The target is a DUF4143 domain-containing protein from Gammaproteobacteria.

Target sequence: MIIQSEPAPLRLGRPSEEHMRLASLARLLGGYRYRYGSEVQLHDAMASVLESAGLTFERELRLDARNRVDFWLDGIVIEVKVGGSLSEALHQADRYVHLPMVTGVLLASTERWGDTSLRERPAWNGKPFQLVRLSRQAL

Starting binder sequence: MSEEEREKEELYYRVSSLLLKLAANSSEDVALFTMYLPRKLVSGGEPITEEELEKLREKSKKHPDIVEGIIKNYRKYQ

Predicted starting complex, target first:
Amino acid sequence: MIIQSEPAPLRLGRPSEEHMRLASLARLLGGYRYRYGSEVQLHDAMASVLESAGLTFERELRLDARNRVDFWLDGIVIEVKVGGSLSEALHQADRYVHLPMVTGVLLASTERWGDTSLRERPAWNGKPFQLVRLSRQAL
Amino acid sequence: MSEEEREKEELYYRVSSLLLKLAANSSEDVALFTMYLPRKLVSGGEPITEEELEKLREKSKKHPDIVEGIIKNYRKYQ
């Protein structure tokens, strides 16, 4: 008699501080419903959330000639996507994860693909990466 | 953590990174399909099936090296 067994799921060790910071940031930003009528209003609302959480950040920071990020938190990039495609957002994140000053990337999207559940702590080029969906509050 | 567990964790992160790289270099419908595969790798998820791996090949003919890297690393410890 041949007994087939299911493969065991992988067990991950303890997450790094960088993974925990990114995951906490994603949970923070994903925990709100945003009232906005424009991209600028969404960015302002997100800035208010970060300020209320006591976080230090910069907006619209130019990292180099090619790269300007929506939010910068001591090495973490937050890129905000209002509409648009997953593939284009990932192409942009691919550039960021290869920059030496970047320690993590969060794609925050109004689109349904922002709900994609990745592994608890996915990595891209050795750096934490996460997606989060930004829910809209009806006007 | 044992050396074997560490090796499996590194393989898992390699698969995750290759899936992201593939999605970043693909059309929207391929990227969406590719990005939903890791749900099956996350805590308690079902394994990626052979049908899903073959579908990944079919959808991603422009990047056979990345696709075969994903499949090779995923199968190594499953």

All structures and effects described here are predicted by computation, and none has been measured in an experiment.

What happens when the binder takes M1->Q and L41->E together?

Prediction: The modelled interaction gets much weaker, and the variant has no reliable placement on the target. In the parent sequence, both residues lie in loops: M1 grazes target G13, and L41 has no lasting contact. These sparse contacts do not explain the loss, and neither mutation can be singled out.

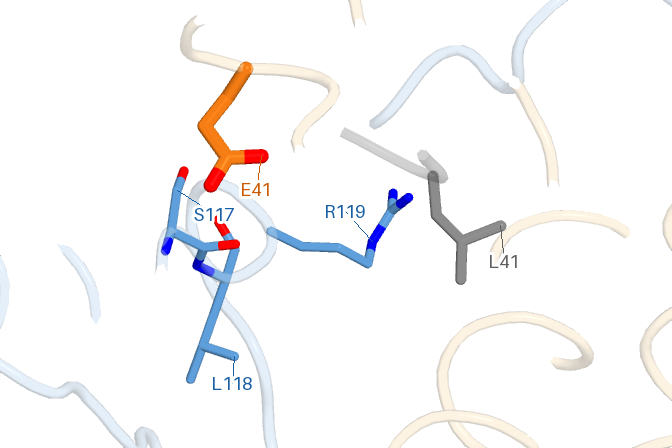
L41->E is overlaid on the parent pose near target S117, L118 and R119, with the old side chain gray, the new one orange and target residues blue. Dashes in these pictures mark polar contacts in a single prediction; the description keeps to bonds found in a majority of the models.

How does the binder respond to E28->M in its second helix?

Prediction: Binding is predicted to be greatly reduced, with no dependable pose. Binder E28 rests against target S85 and L86 and hydrogen-bonds to the backbone of L86 and S87 and to the S87 side chain. Methionine has similar reach but lacks the oxygen acceptors that this site probably needs.

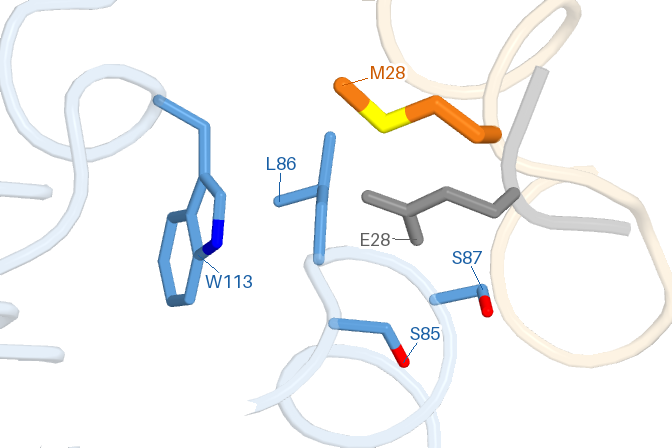
E28->M is overlaid on the parent pose beside target S85, L86, S87 and W113.

What about Y12->L combined with E28->Y?

Prediction: This variant is a far poorer predicted binder, and its position is uncertain. Binder Y12, in the first helix, lies against target L10 in the parent sequence. At position 28, a bulky ring is unlikely to reproduce glutamate's hydrogen bonds, though Y12->L may share the blame.

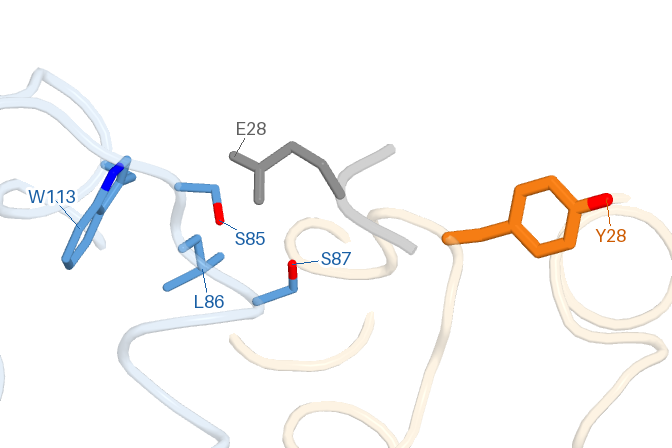
E28->Y is overlaid on the parent pose beside target S85, L86, S87 and W113.

What does Y36->S do in the binder's second helix?

Prediction: The modelled interaction gets stronger, and Y36->S enters the parent sequence. Neither tyrosine nor serine holds a steady contact with the target. Elsewhere, binder Y12, M35 and R39 lose their packing against target L10, L118 and S117, respectively, so the contacts leave the gain unexplained.

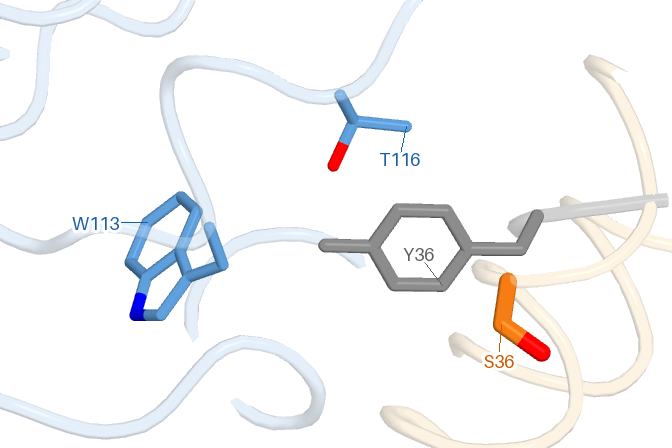
Y36->S is shown near target W113 and T116.

How does L11->A fare in the binder's first helix?

Prediction: It is predicted to improve binding and is carried forward. Neither side chain engages the target consistently, but nearby contacts change. Binder Y12 regains target L10, binder S16 hydrogen-bonds to the backbone of target A123, and binder S17 switches its hydrogen bond from that backbone to target N125's. The smaller residue may let the helix settle differently.

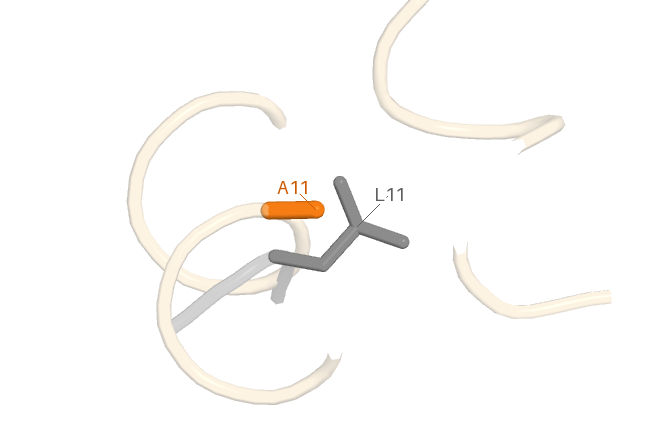
L11->A is shown with the old binder overlaid on the new pose and no target residue close enough to draw.

What is the effect of E5->D, earlier in the same helix?

Prediction: Predicted binding is essentially unchanged, and the parent sequence keeps E5. This glutamate forms a salt bridge with target R11, whereas the shorter aspartate makes no stable contact. The bridge therefore seems to contribute little.

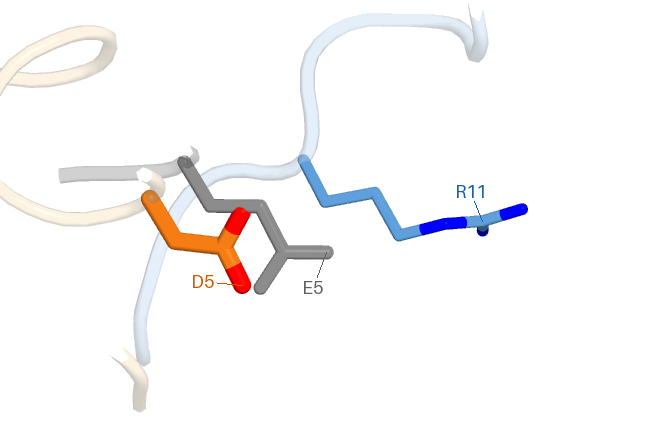
E5->D is shown with target R11.

What follows from pairing E9->D with S27->L?

Prediction: The pair is predicted to impair binding severely, leaving no trustworthy pose. Binder E9, in the first helix, touches target L12 and hydrogen-bonds to the backbone of G13, while binder S27, in the loop before the second helix, only brushes target S87. Aspartate may fall short, or leucine may suit that polar edge poorly; this variant cannot distinguish the two.

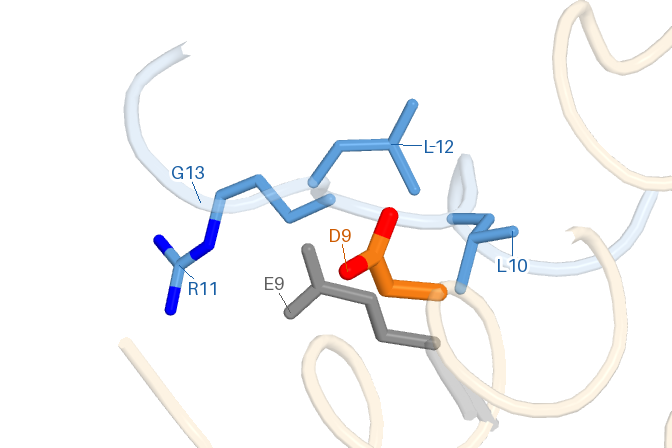
E9->D is overlaid on the parent pose beside target L10, R11, L12 and G13.

How do K21->R and E28->N behave together?

Prediction: The modelled interaction stays about as strong, and neither mutation is kept. Arginine at binder position 21, like lysine, only skims target W124. Binder N28 gives up the packing on target L86 and the bond to the S87 side chain, but still touches S85 and hydrogen-bonds to the backbone of L86 and S87. This suggests that the backbone bonds matter more than the negative charge.

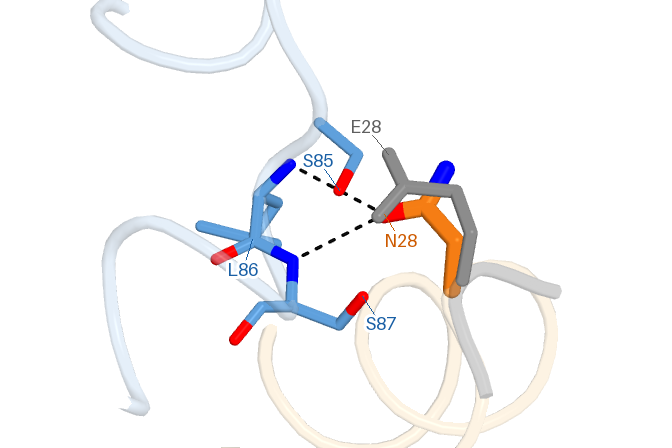
E28->N is shown with target S85, L86 and S87.

What does the binder make of E28->T?

Prediction: Predicted binding drops sharply, and no convincing pose emerges. Being polar is apparently not enough here. Threonine's short, branched side chain probably cannot place its hydroxyl where glutamate or asparagine meets the backbone of target L86 and S87.

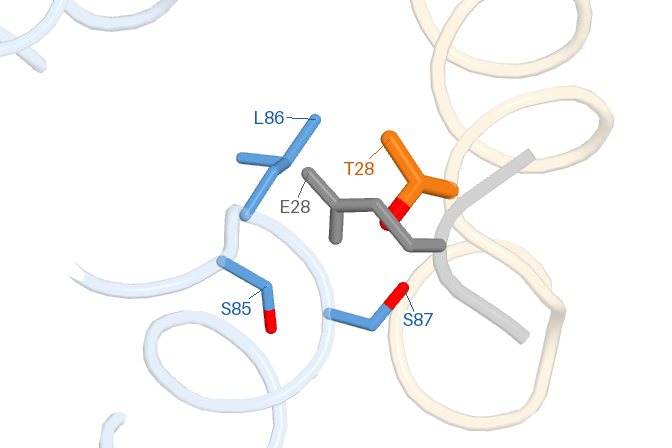
E28->T is shown with target S85, L86 and S87.

What happens with M1->S and A24->Q?

Prediction: The variant is a much poorer predicted binder and cannot be placed with confidence. Binder M1 has only glancing contact with target R11, L12 and G13. Binder A24, in the first helix, nestles against target L90 and W124 while its backbone hydrogen-bonds to H91. Glutamine may be too large for that spot, although its effect is not isolated.

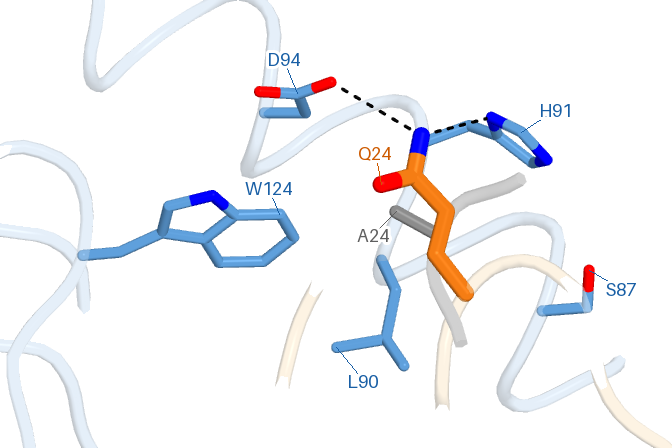
A24->Q is shown with target S87, L90, H91, D94 and W124.

How does A24->V fare alongside M35->N?

Prediction: The modelled interaction gets far weaker, and the binder shifts. Its V24 retains alanine's contacts. In the second helix, binder N35 still touches target L86 but loses methionine's contact with L90, hydrogen-bonding instead to R121 and the W113 backbone. Binder E9 also loses its bond to target G13. Extra bulk at 24 or lost hydrophobic packing at 35 could each be responsible.

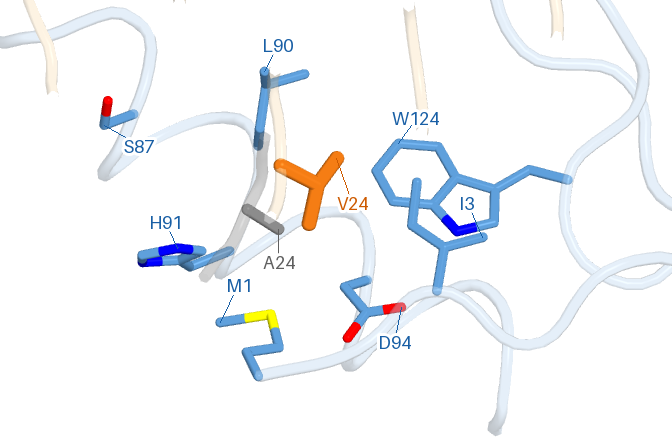
A24->V is shown with nearby target residues, including L90, H91, D94 and W124.

What comes of A24->Y together with L32->W?

Prediction: These mutations are predicted to impair binding greatly, and the pose becomes unreliable. In the parent sequence, binder A24 sits against target L90 and W124, and binder L32, in the second helix, against target L86. Large aromatic rings may crowd either of these hydrophobic contacts.

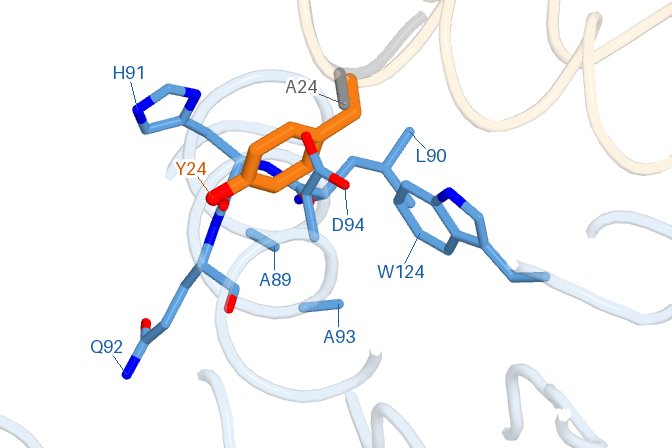
A24->Y is overlaid on the parent pose among target residues including L90, H91, D94 and W124.

What is the result of Y13->A with V42->T?

Prediction: This is a better predicted binder, and both mutations join the parent sequence. In the binder's first helix, Y13 lay against target A123, whereas A13 just grazes R119. In its loop, T42 packs against target R119 and E120, which valine only brushed. The pose shifts: binder E9 leaves target L12 and G13 for a salt bridge with R119, binder S16 also meets R119, and binder Y12 leaves target L10. Gathering around this arginine may explain the gain, but neither mutation can be credited alone.

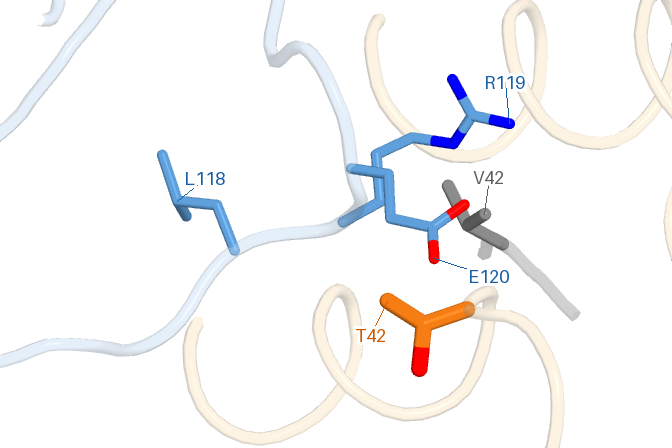
V42->T is shown with target L118, R119 and E120.

What does A24->L do on its own?

Prediction: Predicted binding is greatly reduced. Leucine keeps alanine's contacts and adds target D94, but the binder moves. Although new contacts form elsewhere, binder A31, M35 and R39 lose their packing on target S87, L90 and S117, respectively. Together with the glutamine, valine and tyrosine variants, this suggests that a larger residue at 24 disturbs the close fit.

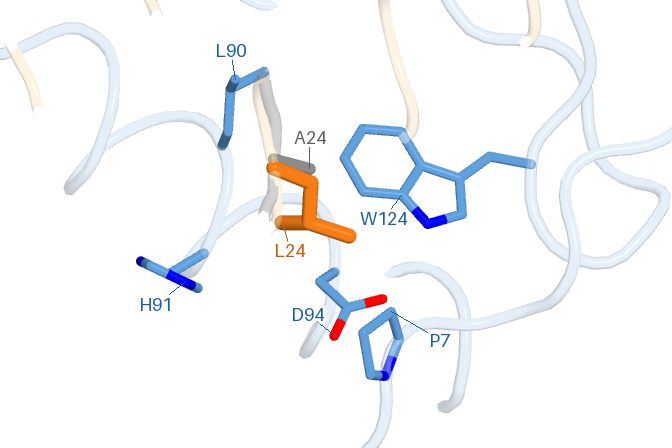
A24->L is shown near target L90, H91, D94 and W124, with the old binder overlaid on the new pose.

How does the binder respond to R39->Q and L41->F?

Prediction: The modelled interaction becomes much weaker. Binder R39 rests on target S117 and binder L41 on target R119, whereas Q39 only skims T116 and S117, and F41 only skims E120. The pose shifts, binder S16 leaves target R119, and binder E9 trades its salt bridge with R119 for one with R121. Releasing R119 is a plausible cause, though the mutations' shares are unknown.

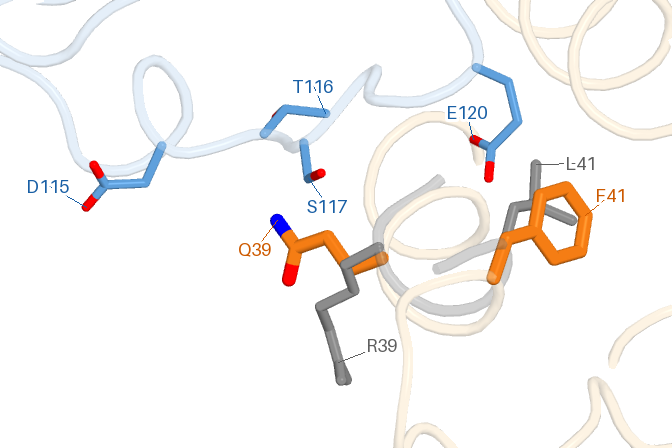
R39->Q and L41->F are shown near target D115, T116, S117 and E120, with the old binder overlaid on the new pose.

What happens with K21->T and S27->D?

Prediction: Predicted binding is improved, and both mutations are kept. Binder T21 hydrogen-bonds to target W124, which lysine only grazed, while binder D27, like serine, just brushes target S87. Binder S17 gains a bond to the target N125 backbone, A24 reaches target D94, and the L41 backbone bonds to target R119, although T42 loses its packing on R119 and E120. Threonine's hydroxyl may suit the tryptophan's ring NH, but its contribution is not separated from that of S27->D.

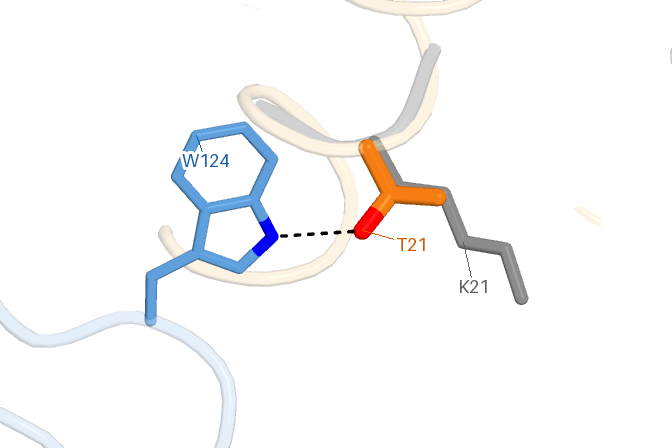
K21->T is shown with target W124.

The best design carries L11->A, Y13->A, K21->T, S27->D, Y36->S and V42->T. It is a far better predicted binder than the start, with a confidently modelled interface.

Final binder sequence: MSEEEREKEEAYARVSSLLLTLAANSDEDVALFTMSLPRKLTSGGEPITEEELEKLREKSKKHPDIVEGIIKNYRKYQ

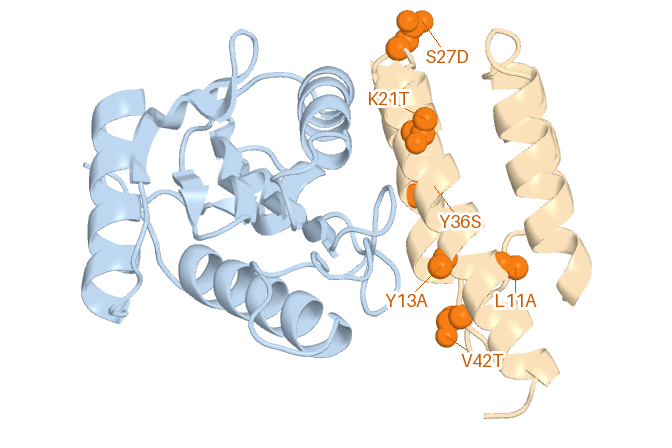
The final complex is shown with the target pale blue, the binder pale orange and the side chains that differ from the start as orange spheres.

What does this target want from a binder?

The predictions favor a close hydrophobic fit held by well-placed hydrogen bonds. Binder L20, A24, L32, M35 and P38 cover target L86, L90, L118, W124 and F129, with position 24 best left as alanine. Position 28 needs a side chain that can bond to the backbone of target L86 and S87: glutamate does, and asparagine is tolerated alongside K21->R.

The favored arrangement also surrounds target R119 with binder E9, S16 and L41, and keeps binder R39 against target S117. Small hydroxyl-bearing residues at binder positions 17 and 21 bond to target N125 and W124. Smaller side chains are preferred at 11 and 36, although neither position contacts the target steadily.

The predictions argue against enlarging A24 and against methionine, threonine and probably tyrosine at 28. They also suggest caution with a polar residue at 35, a bulky ring at 32 and changes that loosen the hold on target R119, though that evidence comes only from paired mutations.